# Fitting a minibinder to ribosomal protein uS7c

Our target is the small ribosomal subunit protein uS7c from Bryopsidales: MSRRKLKKNTSLLSDPIYQSYLIQLLTNHILKKGKKTLAYKIVQKMLHFIDTKTNKQEDPVDIFNKAINNLRPSFEIKTKRIGGAVYKMPIEINYYRSLTLAVQFLLNATYLKTGKLFYVKLATEILEASQNTGAAIRKKDEIHKIAESNVKLKKKKIN

We start from this 82-residue minibinder: DDDELDELLDEMLDAAAEVFKKKIKKLGDDADDDALDRLRKEMFAIAQYAFDLLEEAEERGNDEEMKKAMAEFKKQLEAMLQ

Co-folded model of the target and the binder:
Amino acid sequence: MSRRKLKKNTSLLSDPIYQSYLIQLLTNHILKKGKKTLAYKIVQKMLHFIDTKTNKQEDPVDIFNKAINNLRPSFEIKTKRIGGAVYKMPIEINYYRSLTLAVQFLLNATYLKTGKLFYVKLATEILEASQNTGAAIRKKDEIHKIAESNVKLKKKKIN
Amino acid sequence: DDDELDELLDEMLDAAAEVFKKKIKKLGDDADDDALDRLRKEMFAIAQYAFDLLEEAEERGNDEEMKKAMAEFKKQLEAMLQ
Repeated sequence: MSRRKLKKNTSLLSDPIYQSYLIQLLTNHILKKGKKTLAYKIVQKMLHFIDTKTNKQEDPVDIFNKAINNLRPSFEIKTKRIGGAVYKMPIEINYYRSLTLAVQFLLNATYLKTGKLFYVKLATEILEASQNTGAAIRKKDEIHKIAESNVKLKKKKIN
Repeated sequence: DDDELDELLDEMLDAAAEVFKKKIKKLGDDADDDALDRLRKEMFAIAQYAFDLLEEAEERGNDEEMKKAMAEFKKQLEAMLQ
């Protein structure tokens, strides 16, 4: 027995939730090429879960935006080879790159999180990150601690 | 539950996350940020392919095709662990 008629979500692209730049950025990072139906489904279920969890007291897109902004690093770590040795060096990054890394931190933390239901884990990481806690935030903080420990060793910056 | 595809999607994503964790553990020190990014994208691609097959099978009302899509998905995940 099959269901020939699925609910058509014709409002998906016109929905204010899917007009958010940061939501579109998350969606694009789930799948770079090909169909994005899986990505939209994950995002939709995650936002609905946040909405339910907060008893609709706060817009889940605002919570997500806050989480992403909290996750933005000021640096990323680049591997550098000097005299055959490999060093990990912090470099400053622009705003656009920081958003990309924030989404990557979020998704990696979600994949590594214990428990069931991927969309619940994603929503939980977003809720925690919006409060400056959770595994994704700890990854960002780890990168910043590396950058801070290297500040006194970086006397010259070559373009 | 009226939405069998949603339950299958949840199963696929949970299985993919378990493979992701196992692969990262096997990589050990080689599990840098680029490796995590590549692996995560691969897991999503496998899941997207299977989900496309499931949607088509459900549209045709073919339960046997749905079972085959899930079996192929699981086979692709196991190959990742090889």

Two binder helices lie across the site. Here the target offers nonpolar side chains, including I30, L31, L38, I42, Y111, L112 and F118, among lysines such as K32, K35, K41 and K45. Every structure and every change in binding here is computed, not measured. Each round mutates the parent, meaning the best binder so far, and is judged against it.

## The second helix

In round 1, following D37E+M43L+F51Y, the complex is predicted to be about equally stable. The binder's E37 hydrogen-bonds to target H29 and Q104, and its Y51 keeps the contact with target L38 while adding a hydrogen bond to target K41. But binder positions 43 and 44 both let go of target Y111. Gains and losses may cancel, and the parent stays.

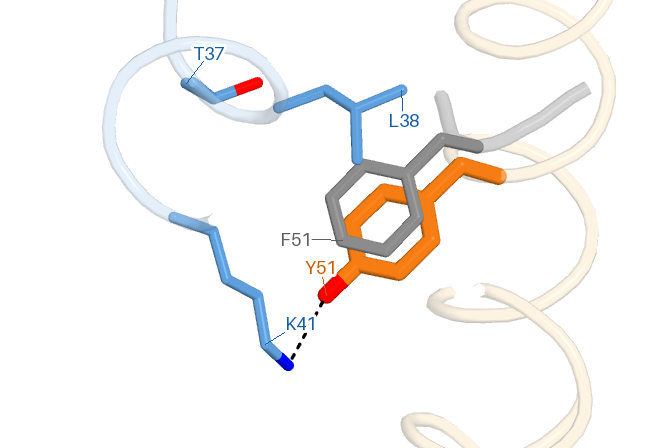
F51Y beside target T37, L38 and K41, with the old side chain gray, the new one orange and target residues blue. The close-ups each come from a single predicted structure, whose polar contacts are dashed; the discussion ignores those that don't recur across predictions.

Here's what K41D+F44M does in round 2: it raises predicted affinity. The binder's K41 had no lasting contact, whereas D41 lies against target K32 and hydrogen-bonds to its backbone. At binder position 44, phenylalanine touched target I30, Y111 and F118; methionine nestles among I30, L31, L38 and I42. An acid plausibly suits this lysine-rich edge, and a flexible chain this nonpolar cluster, though we can't divide the credit. This becomes the parent.

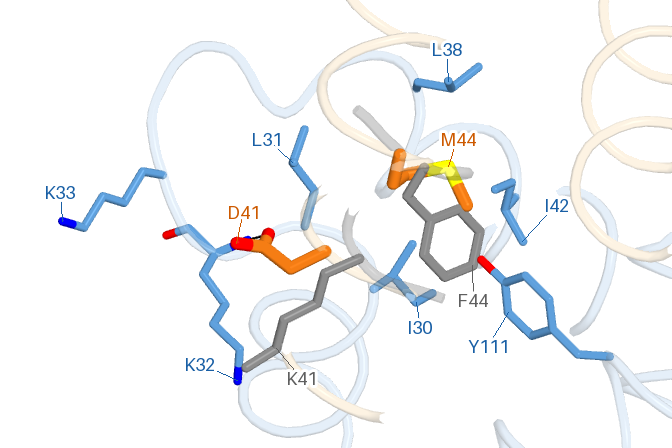
F44M and K41D with target I30, L31, K32, L38 and I42.

## Contacts along both helices

In round 3, predicted affinity following D10Q+K21T+F51D falls sharply, and no reliable pose emerges. In the parent, binder D10 forms a salt bridge with target K45, binder K21 rests on target L112, and binder F51 only grazes the target. Losing the charge pair could matter, but we have no new contacts to confirm it.

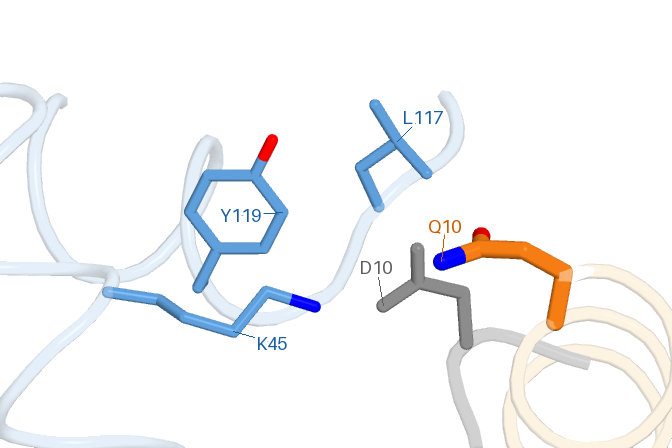
D10Q, laid onto the parent's pose, with target K45, L117 and Y119.

Round 4's L9Q+L13M+F20V is predicted to leave us a poorer binder. The binder's Q9 trades packing against target L38 and K41 for a hydrogen bond to that lysine. Its M13 keeps target I42 and F118 and adds Y111, but its smaller V20 loses target L112. Reduced nonpolar coverage is a likely cost, and we keep the parent.

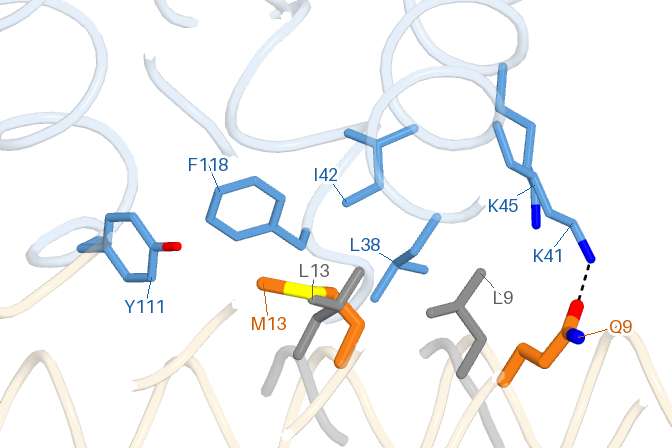
L13M and L9Q with target L38, K41, I42, Y111 and F118.

In round 5, L36H+D37A renders the binder far less potent in the prediction. Binder L36 lay against target N108, while binder D37 paired with target K32 and touched Q104. Neither replacement holds a contact, and the binder adopts another pose. Removing an acid beside a lysine may contribute.

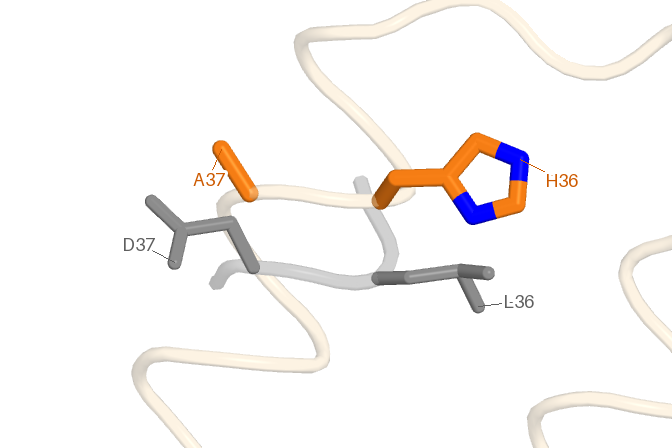
D37A and L36H, with the parent laid onto the new pose and no target residue near enough to draw.

Following K21R+D33L+Q48A in round 6, the modelled complex is about as stable as before. The binder's R21 still rests on target L112 and adds backbone hydrogen bonds to Y111 and K113. Binder position 33 moves from target L101 to F105. Binder A48 gives up glutamine's hydrogen bonds to target T37 and L38 but touches L31 and L38. The parent stands.

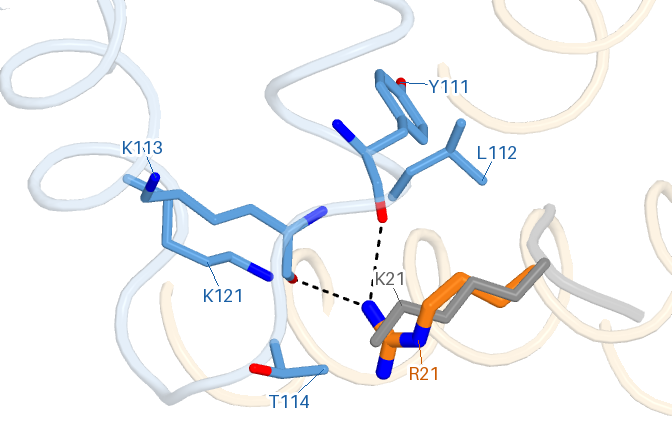
K21R with target Y111, L112, K113, T114 and K121.

What does L36M+A45L do in round 7? It greatly lowers predicted affinity. The pose changes, and neither new side chain keeps hold of the target. Binder A45 only brushed target L31, so perhaps a larger residue has no room there, though position 36 also loses its contact with target N108.

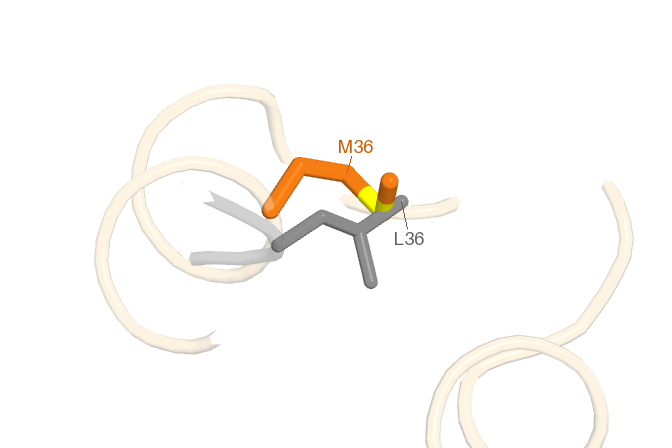
L36M, with the parent laid onto the new pose and no target residue close enough to show.

In round 8, computed affinity following D1Q+A45M+E55D drops steeply. Binder position 1 makes no lasting contact either way, and neither does the new M45. Binder D55 now touches target L31 and L38 and hydrogen-bonds to the backbone of T37 and L38, but in a different pose. Enlarging position 45 has again coincided with displacement, which suggests crowding without proving it.

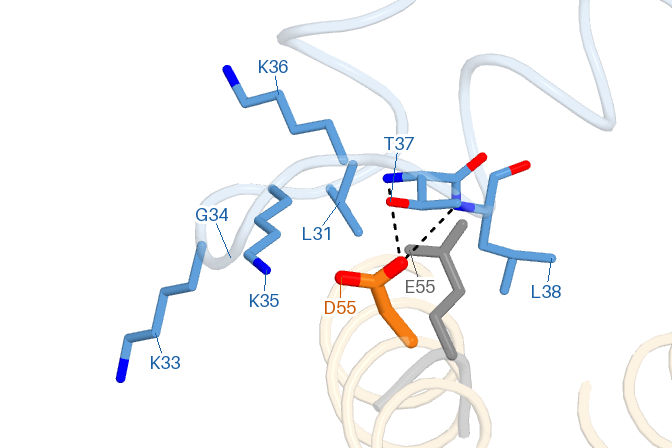
E55D, with the parent laid onto the new pose, near target L31, K35, T37 and L38.

Round 9's D33L+Q48A is predicted to leave binding essentially unchanged. Binder L33 again meets target F105, and binder A48 touches just L38, without glutamine's hydrogen bonds. This is round 6 minus K21R, so the arginine's extra bonds apparently add little. We stay with the parent.

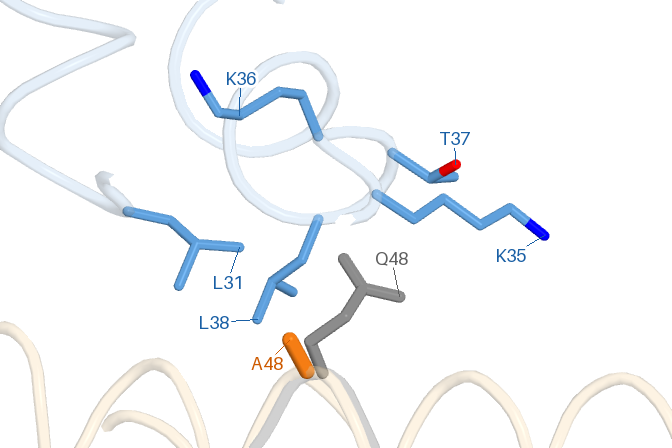
Q48A with target L31, K35, T37 and L38.

In round 10, L9I+D29I+M44L makes the binder much less potent, as modelled. Binder I9 preserves the contacts with target L38 and K41, and position 29 stays off the interface. Binder L44, however, keeps only target I30, losing L31, L38 and I42. That makes it the main suspect: leucine is nonpolar too, but shorter and branched.

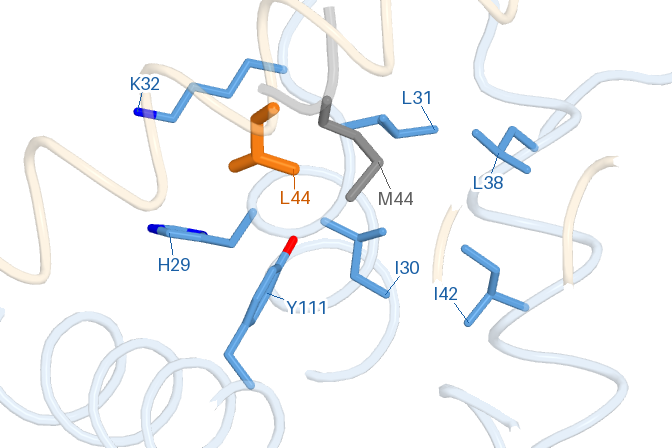
M44L with target I30, L31, L38 and I42.

## The first helix and the central cluster

Following D2Q+L9M+A16M in round 11, the complex is predicted to be more stable. Binder position 2, previously free, now touches target R4. Binder M9 keeps target L38 and K41 and extends to K45. Binder M16 settles against target Y111, which alanine only skimmed. The longer chains probably cover more nonpolar surface, including the lysines' hydrocarbon stems. All three mutations enter the new parent, with none tested alone.

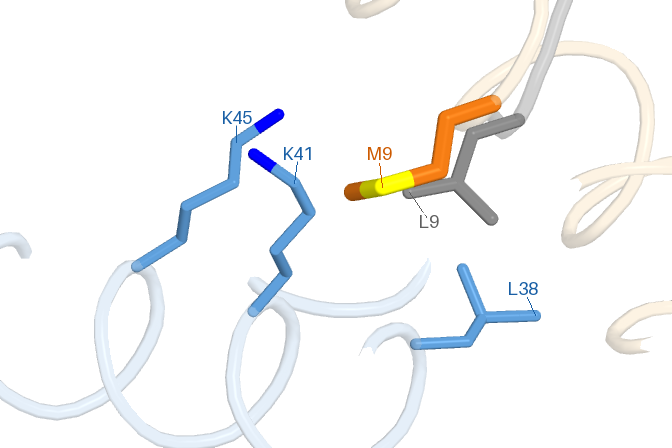
L9M with target L38, K41 and K45.

Here's the effect of L36V+M44Q in round 12: predicted affinity is far lower. Binder position 36 is marginal to target N108 before and after. Binder Q44 hydrogen-bonds to the backbone of target H29 and keeps I30, but loses L31, L38 and I42 as the pose shifts. Glutamine has roughly methionine's length, so its polar tip probably suits the cluster poorly.

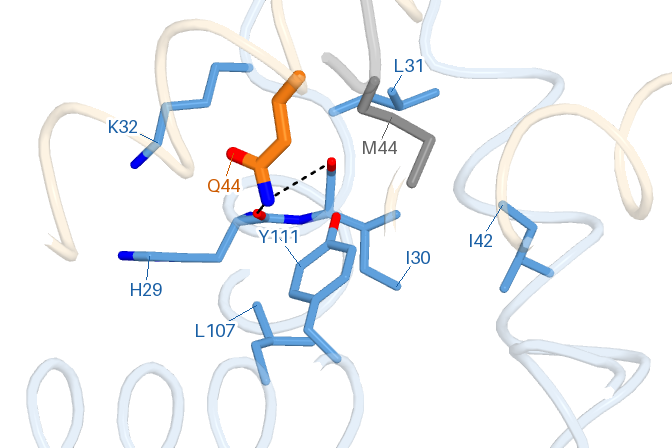
M44Q with target H29, I30, L31 and I42.

## The rim of the site

In round 13, expected affinity following D1S+Q48A is roughly maintained. Binder position 1 remains free. Binder A48 retains target L38 but loses L31, K35 and the hydrogen bonds to T37 and L38. Those bonds look dispensable, and the parent is unchanged.

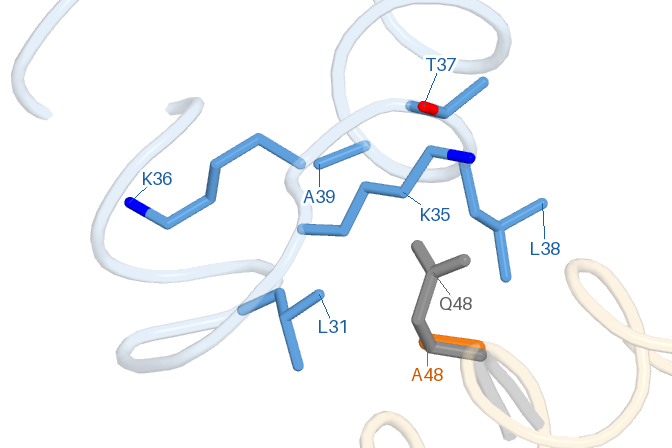
Q48A with target L31, K35, T37 and L38.

Round 14's E7A+D14E+L36K is predicted to give about as good a binder as the parent, which we keep. Binder position 7 stays clear of the target, and K36, like the leucine, hardly reaches target N108. Binder E14 loses aspartate's hydrogen bonds to the backbone of target L117 and F118, and only grazes K116. The contacts don't explain why this costs so little.

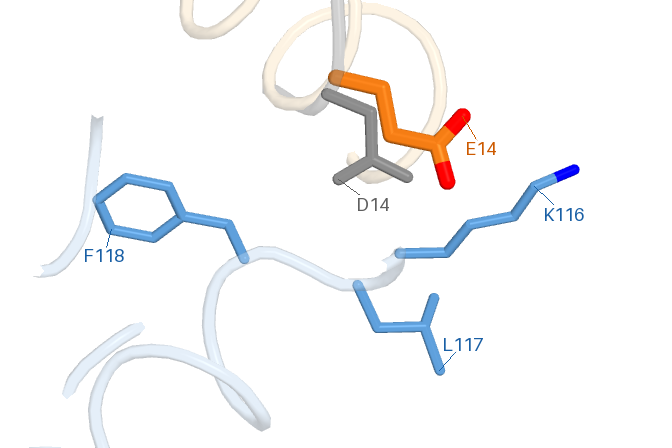
D14E with target K116, L117 and F118.

In round 15, K21R+Q48A renders the binder neither clearly more nor less potent in the model. Binder R21 keeps lysine's contacts with target L112 and the K113 backbone and adds T114, but remains near the like charge of target K121. Binder A48 touches only target L31. Again the parent stays.

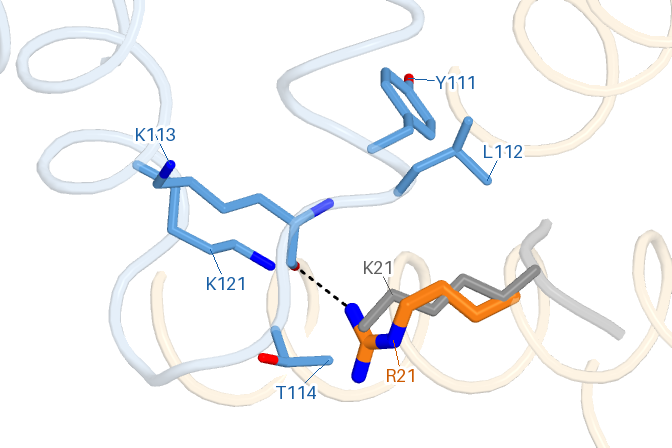
K21R with target L112, K113, T114 and K121.

## The face around target Y111

Following D1E+A17F+K21F in round 16, the computed complex is much less stable. Binder position 1 still makes no steady contact. Binder F17 adds target F118 to Y111, but binder F21 exchanges target L112 and the K113 hydrogen bond for T114. The pose shifts, and binder M16 leaves target Y111. Two new rings may be too bulky here.

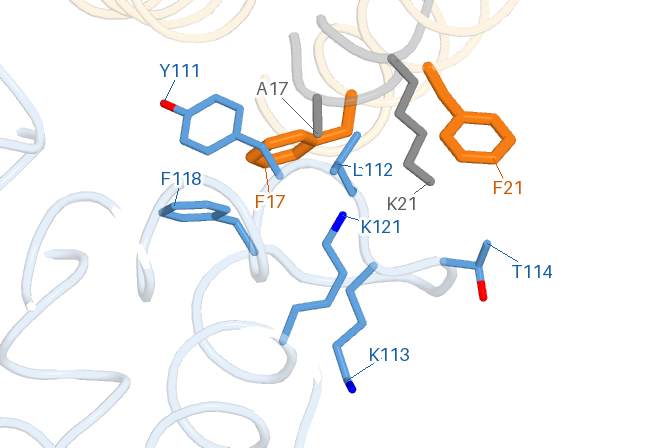
K21F and A17F with target Y111, L112, T114 and F118.

And what does L5K+F20H do in round 17? It sharply lowers predicted affinity, leaving no trustworthy pose. In the parent, binder L5 has no steady target contact, while binder F20 lies across target N108, Y111 and L112. A more polar ring may fit that patch badly, though the added lysine could also disturb the binder's own helix.

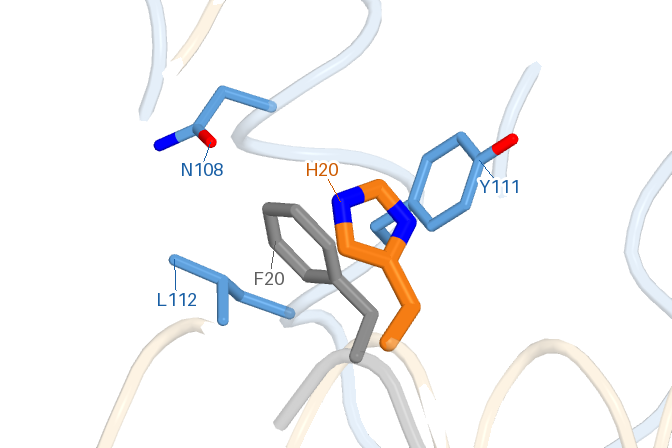
F20H, laid onto the parent's pose, with target N108, Y111 and L112.

## What this target wants

The best design is the one from round 11, carrying D2Q+L9M+A16M+K41D+F44M. It is predicted to bind far better than the starting design, with a confidently modelled interface: DQDELDELMDEMLDAMAEVFKKKIKKLGDDADDDALDRLRDEMMAIAQYAFDLLEEAEERGNDEEMKKAMAEFKKQLEAMLQ

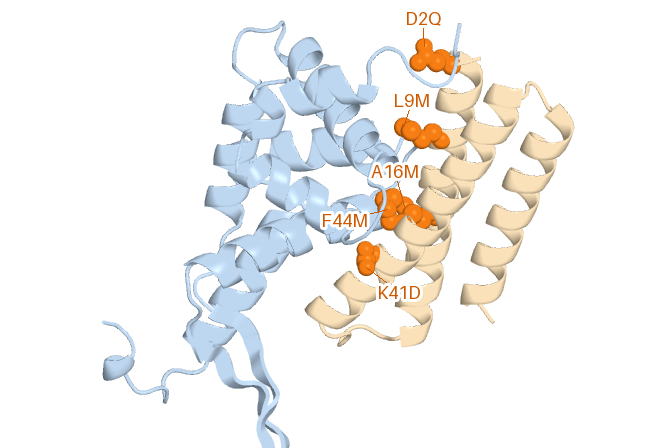
The final complex, with the target pale blue, the binder pale orange and side chains that differ from the start as orange spheres.

The predictions favor broad nonpolar coverage, though every inference comes from combined mutations. On the binder, they favor M44 among target I30, L31, L38 and I42, and M9 along target L38, K41 and K45. Binder L13 covers target I42 and F118, while binder M16 and F20 cover the face around target Y111. Around this core, they favor acids facing lysines: binder D10 at target K45, and binder D37 and D41 at target K32.

Binder Q48 tolerates alanine, K21 tolerates arginine and D14 tolerates glutamate, with no clear predicted gain. Position 36 is ambiguous, since it accepts lysine yet three other replacements appear in much poorer designs. The predictions argue against leucine or glutamine at binder position 44, smaller or more polar residues at 20, bulk at 45, paired rings at 17 and 21, and removing the acids at 10 and 37.